The target was a putative pterin-4-alpha-carbinolamine dehydratase from Actinomycetes. Its binding site comprised an exposed β-strand, a neighbouring helix with both hydrophobic and acidic side chains, and nearby loops.

Target sequence: MSRLLDDEEIARQLRDLPGWERVEGHLVATYESPSFLEAVRLVEWVADEAEQMDHHPFVDIRMARTRWELWTHWRDGITQLDVELAHRIRQRAEATGARVTTAGDADDDGRRRGTPAPGPSTGPR

Starting minibinder, 63 residues: MPRKRERIWILNITYREGGELRSEQVKATTLREAVAFLKQFASDEVYVTIYMDFPRRRRRRRR

This is the structural model for those sequences.
Amino acid sequence: MSRLLDDEEIARQLRDLPGWERVEGHLVATYESPSFLEAVRLVEWVADEAEQMDHHPFVDIRMARTRWELWTHWRDGITQLDVELAHRIRQRAEATGARVTTAGDADDDGRRRGTPAPGPSTGPR
Amino acid sequence: MPRKRERIWILNITYREGGELRSEQVKATTLREAVAFLKQFASDEVYVTIYMDFPRRRRRRRR
């Protein structure tokens, strides 16, 4: 099931994914785990899920924070697979004590931590 | 057309060791393999980017 979702459907799906947002055609969220090792364990668990789905994320780890970007590369957009993987990431992050950091807590405009746009093609095939 | 073979995962890691930042790149054939390398870097300061290096896309340019 790899049909592109339109803007309305994406907005609806994001209501059930606190901390996730749409950025330039990608679903994006950042989680802060209790430690770097817990962040690594989160990515390790998600790797198994992604392999089962044959749908893989871009991930950037900074200390205990994991930043996830999801999109369907061959559709150049967001599909239900991206939403499903986002849910699996969220559920696992919560189960391991991580919390999302994109809302409220990061409401500080003194530092534009604009992540560079992903350079290489990433995401699912 | 999904591609499911010959995947290369790129892991770029920067970490602090003895007060110095060091950078390394590791290649793996699966995401799990790439992540396994990280367990040996229980350091105070670690930055990692992990992504799949896709084969080149078909060159279809219409611009």

All structures and binding outcomes were predicted from models of the interface, not measured. In the starting model, the binder's third strand paired with the target's backbone at Val59, Ile61 and Met63, while its helix lay against the target's helix from Val40 to Asp48.

The first design carried L31E/V35L/I50P. Binder Leu31 had contacted target Ala47 and Pro57, Val35 had met target Val43 and Glu44, and Ile50 had paired with target Val59. The design ranked far worse and gave no reliable pose. Proline cannot donate a backbone hydrogen bond, and glutamate brought charge to a nonpolar contact, so either could have been responsible.

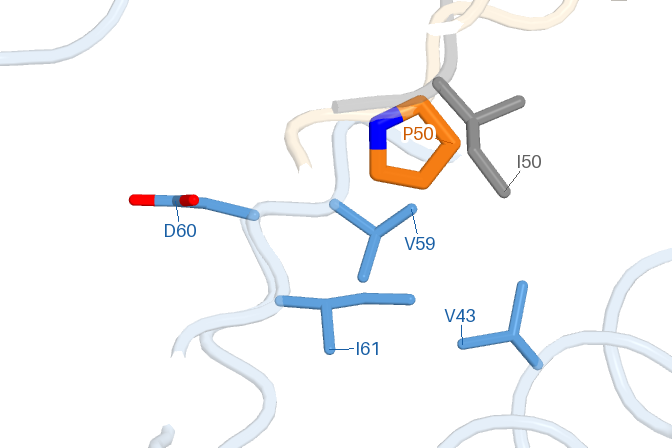
I50P beside target Val43, Val59, Asp60 and Ile61, with the old side chain gray, the new one orange and target residues blue. In every panel, a dashed line is a polar contact in that particular model; the text goes by what most predictions agree on, which may be fewer bonds.

R32I/E45S/R57F replaced binder Arg32, which formed salt bridges with target Glu44 and Asp48, Glu45, which touched target Met63, and Arg57, which had no stable partner. This design ranked worse than the start and could not be placed with confidence. Losing the charge pairing with the acidic helix was a plausible cause.

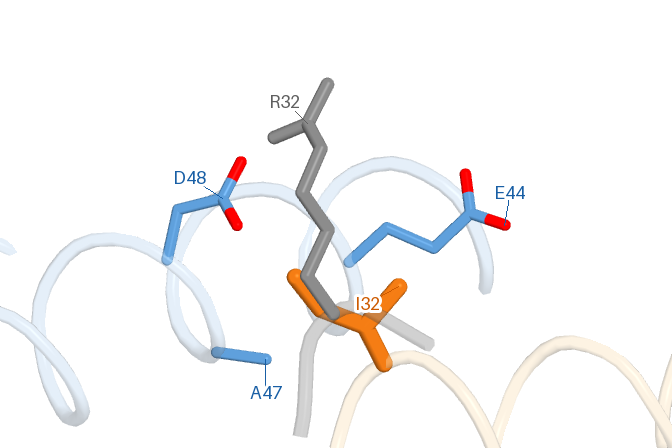
R32I near target Glu44, Ala47 and Asp48.

In R7I/D44E/E45P, binder Arg7 had formed a salt bridge with target Asp54, while Glu45 and, marginally, Asp44 had touched target Met63. The modelled interface deteriorated. Ile7 lacked a partner, the new Glu44 and Pro45 met target Phe36, and binder Val46 lost its backbone bond to target Met63, suggesting disturbed strand pairing.

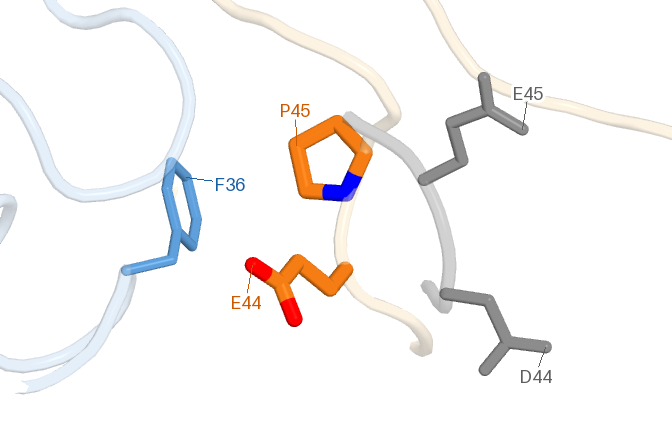
E45P and D44E near target Phe36, with the old binder superimposed on the new pose.

W9F/F54H altered binder Trp9, which rested on target His56, and Phe54, which contacted Thr122 and Arg125 in the target's tail. The modelled interaction became much stronger, and both mutations were carried forward. In a shifted pose, Phe9 kept its partner, binder Leu31 also reached target His56, and His54 met target His73. The smaller rings may have allowed a better fit against the folded domain, although neither was tested alone.

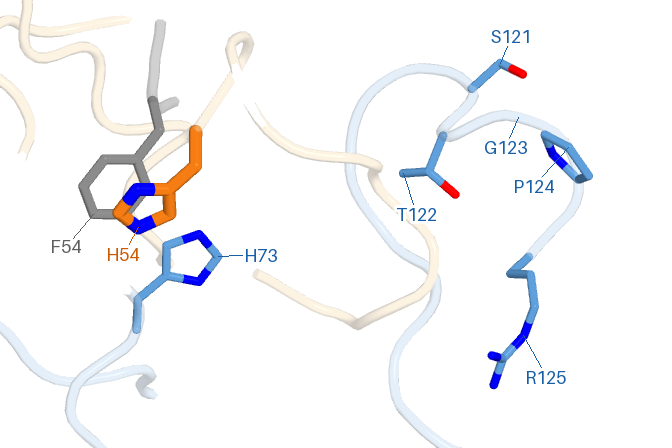
F54H with target His73 and the segment from Ser121 to Arg125.

Y47F removed the hydroxyl from binder Tyr47, which lay against target Arg62 and Met63. It was predicted to impair binding relative to the best design so far. The pose moved and Phe47 retained only the Arg62 contact, so the hydroxyl may have helped seat the ring on this polar part of the strand.

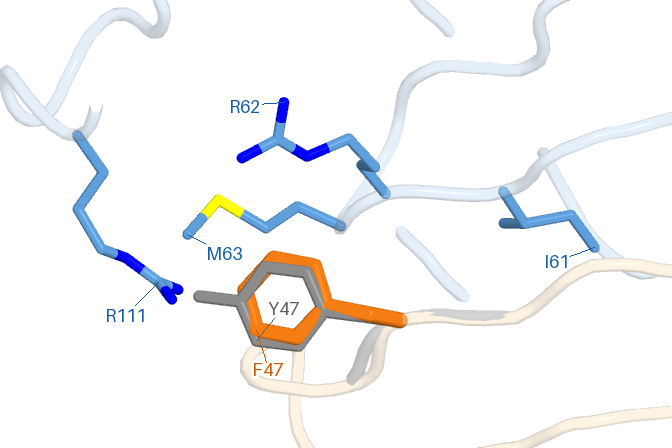
Y47F beside target Ile61, Arg62 and Met63.

L31Y enlarged binder Leu31, then in contact with target Ala47, His56 and Pro57. The design ranked better and became the best design so far. Tyr31 preserved those contacts and added hydrogen bonds to the backbone of target Pro57 and, through its own backbone, to target Glu51. A ring with a polar tip probably suited this mix of nonpolar surface and exposed backbone.

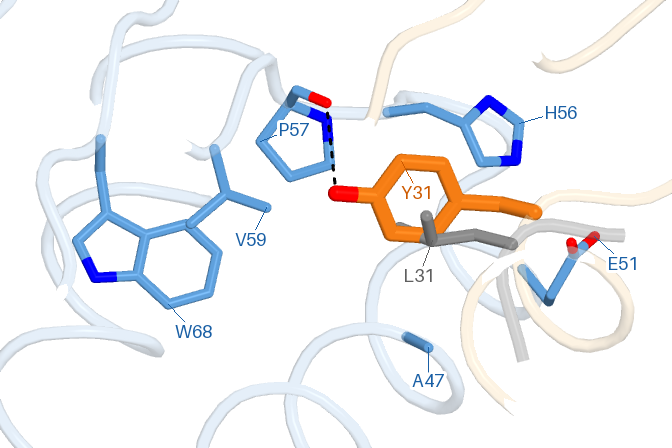
L31Y among target Ala47, Glu51, His56 and Pro57.

K27I/F41I/S43P changed binder Lys27, which had no persistent contact, and Phe41 and Ser43, which only grazed target Phe36. The modelled interface improved, and all three mutations were kept. Ile41 and Pro43 both packed against Phe36, and covering that aromatic side chain was a likely source of the gain. Binder Val46 also recovered a backbone bond to target Met63 that had disappeared with L31Y. Target Glu51 exchanged its bond to binder Tyr31 for a salt bridge with binder Lys4.

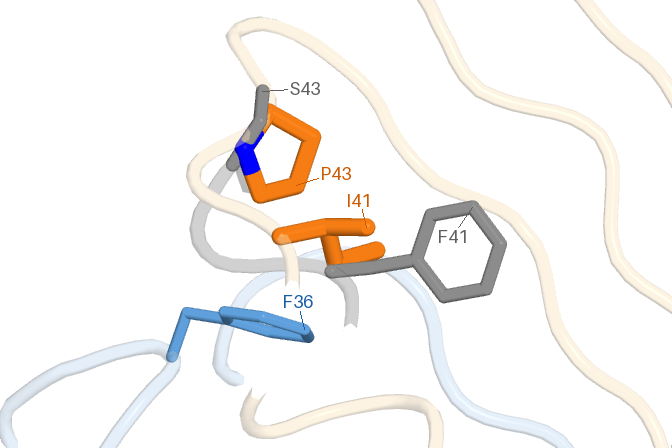
S43P and F41I beside target Phe36.

A36R/Y47R placed arginines at binder Ala36, which had no regular partner, and Tyr47, which now lay on target Asp60 and Arg62. The pair was expected to hurt binding greatly. Arg47 formed a salt bridge with Asp60 but sat near the positive Arg62, where repulsion may have outweighed that gain.

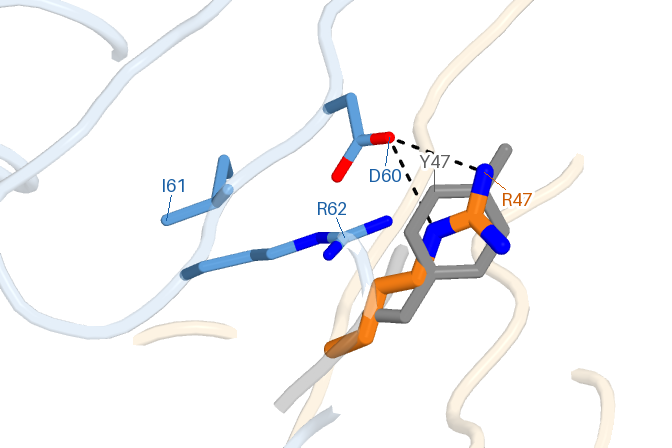
Y47R near target Asp60, Ile61 and Arg62, with the old binder superimposed on the new pose.

Y47R alone replaced the same tyrosine over target Asp60 and Arg62. It ranked far worse than the best design so far, showing that this mutation sufficed for a large loss. Arg47 again paired with Asp60 close to the like charge of Arg62, against which it no longer packed. A neutral ring appeared to suit these opposite charges better.

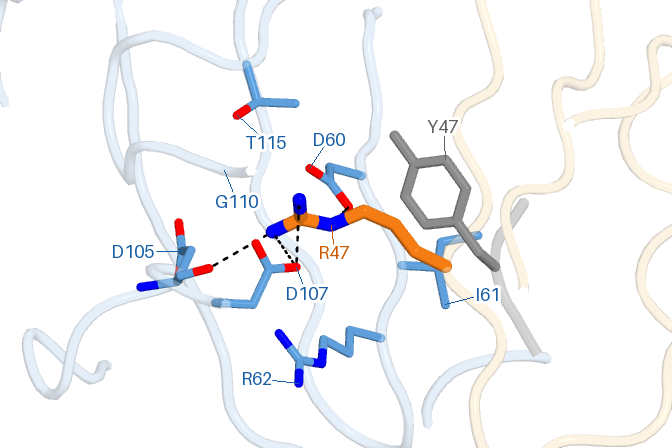
Y47R with target Asp60, Ile61, Arg62 and nearby tail residues.

R5L/Y47R combined that replacement of the ring on target Asp60 and Arg62 with a mutation of binder Arg5, which lacked a lasting contact. The modelled interaction weakened. Leu5 found no partner, and Arg47 met the same attraction and repulsion. The contacts did not explain why the loss was smaller here.

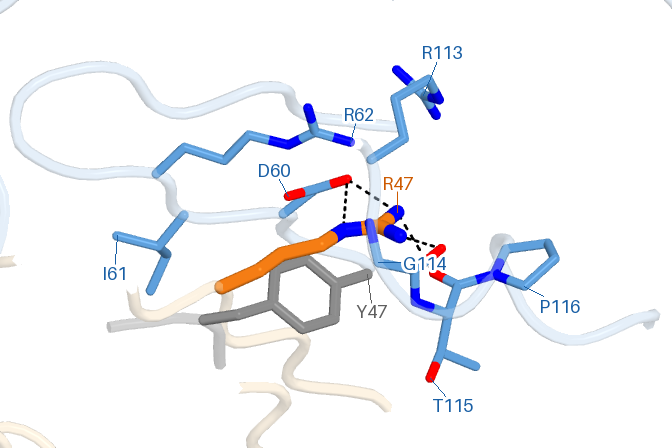
Y47R with target Asp60, Arg62 and the segment from Arg113 to Pro116.

In K4H/Y47K/I50Q, binder Lys4 had engaged target Glu51 and Asp54, Tyr47 had covered target Asp60 and Arg62, and Ile50 had paired with and packed against target Val59. Predicted binding was severely impaired, and no dependable pose emerged. Lysine may have shared arginine's difficulty at position 47, while glutamine made a hydrophobic contact polar.

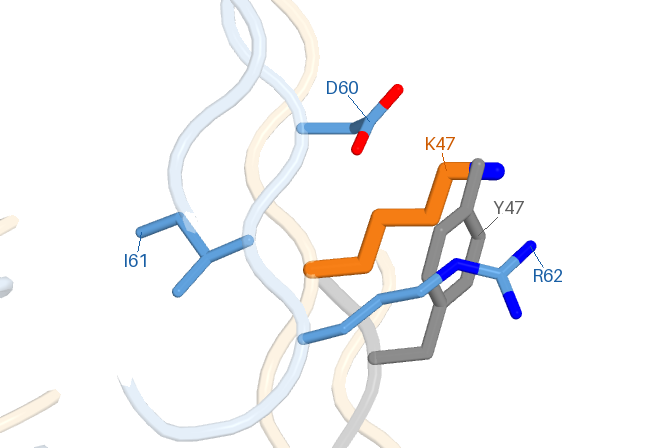
Y47K near target Asp60, Ile61 and Arg62, with the variant superimposed on the earlier design's pose.

V35A/V48I/T49I altered binder Val35, on target Val43 and Glu44, Val48, paired with target Ile61, and Thr49, on target Phe58. The design ranked far worse, and its placement was uncertain. Shrinking a helix residue while enlarging two strand residues may have upset the fit, but the effects could not be separated.

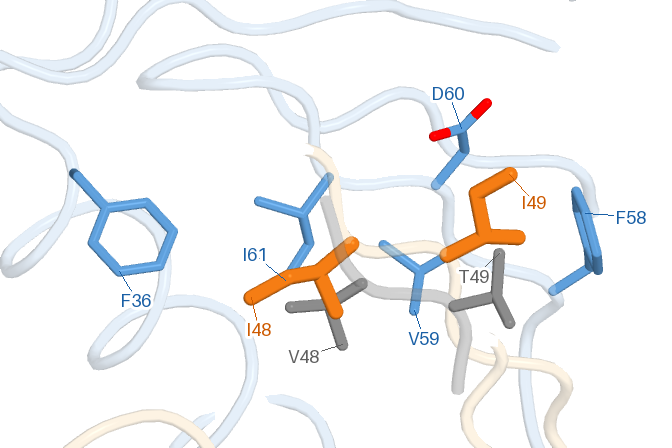
V48I and T49I near target Phe36, Phe58 and Ile61.

A36R alone changed binder Ala36, a helix residue without a steady partner on the target. The ranking was essentially unchanged, and the mutation was not kept. Arg36 made no lasting contact either, consistent with a position outside the interface.

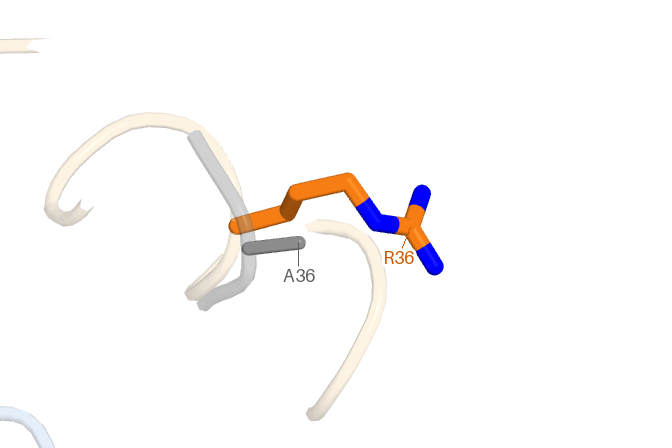
A36R, with no target residue near enough to be drawn.

V35A/V48I shortened the binder side chain on target Val43 and Glu44 and lengthened the one on target Ile61. The modelled interface deteriorated sharply. Ala35 only brushed the target's helix. Ile48 kept its contacts, but binder Val46 lost its packing on target Phe36 and its backbone bond to target Met63, suggesting that added bulk displaced the strand.

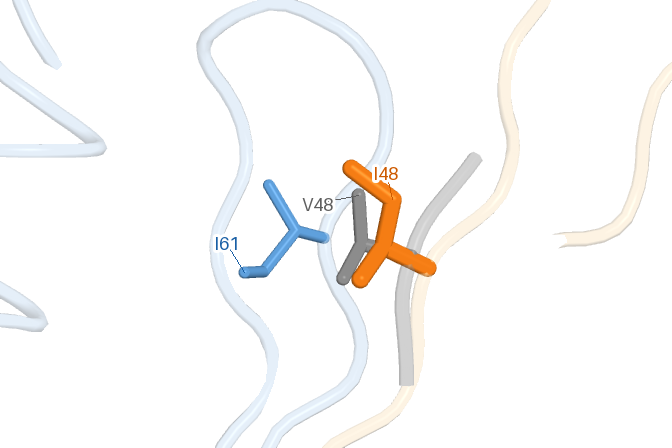
V48I beside target Ile61.

K4I/R62Y replaced binder Lys4, which contacted target Glu51 and Asp54, and the binder's own Arg62, which had no stable partner. Predicted binding stayed about the same, and neither mutation was retained. Neither new residue engaged the target, although binder Tyr47 gained a hydrogen bond to target Asp60. The Lys4 salt bridge therefore seemed dispensable.

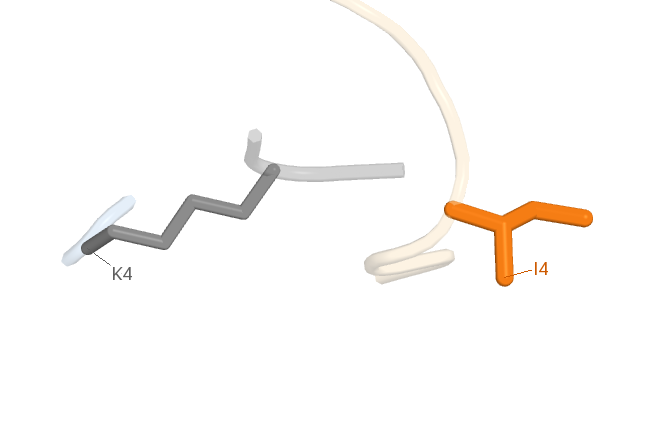
K4I, with the old binder superimposed on the new pose and no target residue close enough to show.

V48A/T49R changed binder Val48 and Thr49, which lay on target Ile61 and Phe58, respectively. The design ranked about level with the best design so far and did not replace it. Ala48 maintained both the backbone bond and the packing, suggesting that a small side chain sufficed. Arg49 contacted target Phe58 and Asp60, though nearby target Arg113 may have offset any benefit.

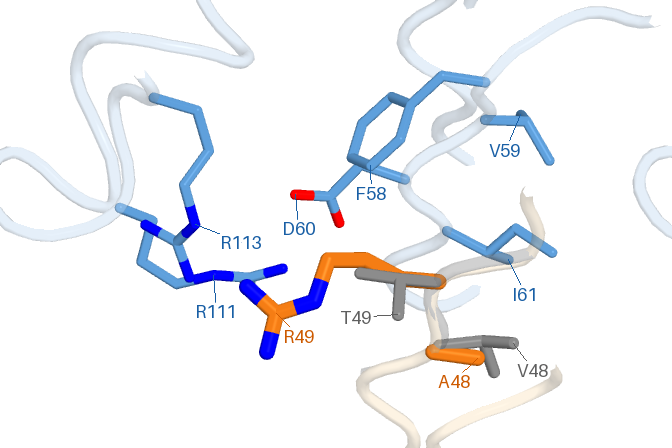
T49R and V48A near target Phe58, Asp60, Ile61 and Arg113.

V48I/T49I put isoleucines at the same binder positions, over target Ile61 and Phe58. The modelled interaction became much weaker. Both residues kept their partners, and Ile48 also reached target Phe36, so the contacts offered no clear explanation. Every design containing V48I had ranked far worse, which pointed to limited room there, although that mutation was never isolated.

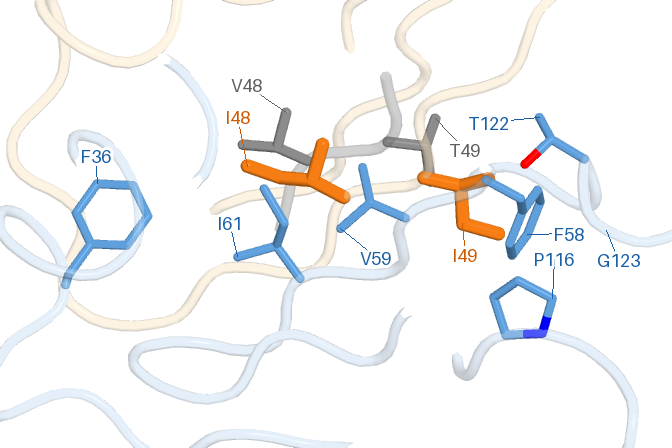
V48I and T49I with target Phe36, Phe58, Val59 and Ile61.

In V46T/M52E, binder Val46 had contacted target Phe36 and paired with target Met63, and Met52 had rested on target His56. These mutations were expected to hurt binding. The pose shifted, leaving Thr46 and Glu52 with only glancing contacts, probably because polar groups substituted poorly for hydrophobic packing at the ends of the strand.

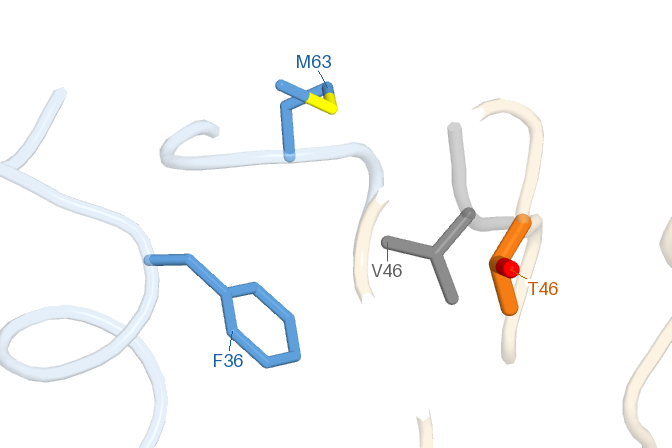
V46T near target Phe36 and Met63.

V35A/K39R/D44E changed binder Val35, on target Val43 and Glu44, Lys39, salt-bridged to target Glu44, and Asp44, at the edge of target Met63. The ranking hardly moved, and the mutations were not adopted. Arg39 preserved the salt bridge and reached target Val40, though near the like charge of target Arg41, while the other new residues made only marginal contacts. V35A was thus tolerated in this combination, adding to the suspicion on V48I.

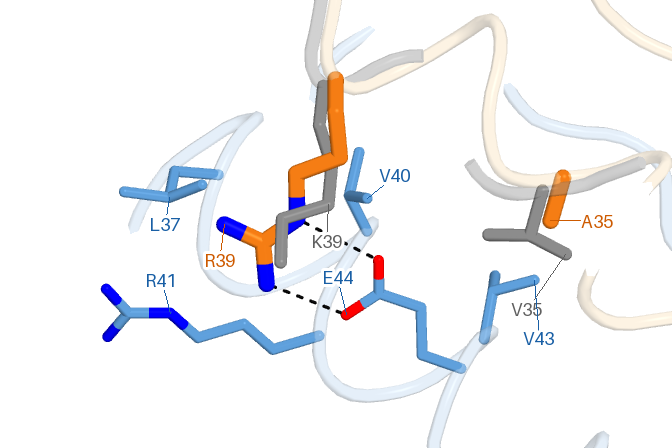
K39R and V35A near target Val40, Arg41, Val43 and Glu44.

The best design overall carried W9F/K27I/L31Y/F41I/S43P/F54H. It ranked far better than the start, and its interface was predicted with confidence.

Final sequence: MPRKRERIFILNITYREGGELRSEQVIATTYREAVAFLKQIAPDEVYVTIYMDHPRRRRRRRR

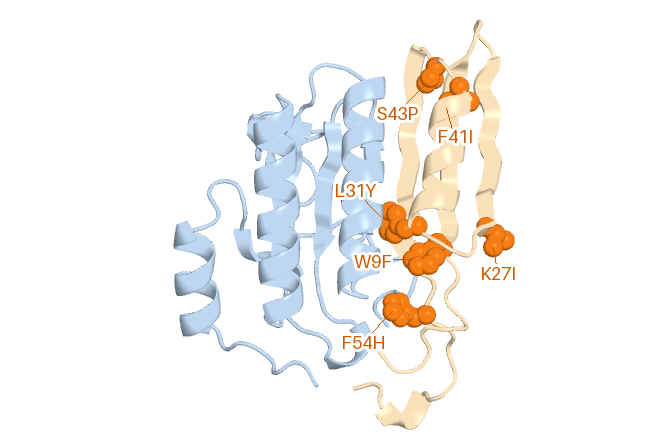
The final complex, with the target pale blue, the binder pale orange and side chains that differ from the start as orange spheres.

The predictions favored a binder strand whose Val46, Val48 and Ile50 paired with the backbone of target Met63, Ile61 and Val59, with nonpolar side chains at these positions and nothing larger than valine at 48. Between them, binder Tyr47 suited target Asp60 and Arg62 better than phenylalanine or arginine did. On the binder's helix, they favored Tyr31 against target Ala47, His56 and Pro57, and positive residues at 32 and 39 facing target Asp48 and Glu44. Around this core, the preferred combinations were binder Ile41 and Pro43 over target Phe36, and the compact rings of binder Phe9 and His54 on target His56 and His73.

The clearest feature to avoid was positive charge at binder position 47, even when it formed a salt bridge. Evidence from combined mutations also argued against proline in the pairing strand, isoleucine at 48, loss of Arg32, and small polar or charged replacements for the residues packing at 31, 46, 50 and 52.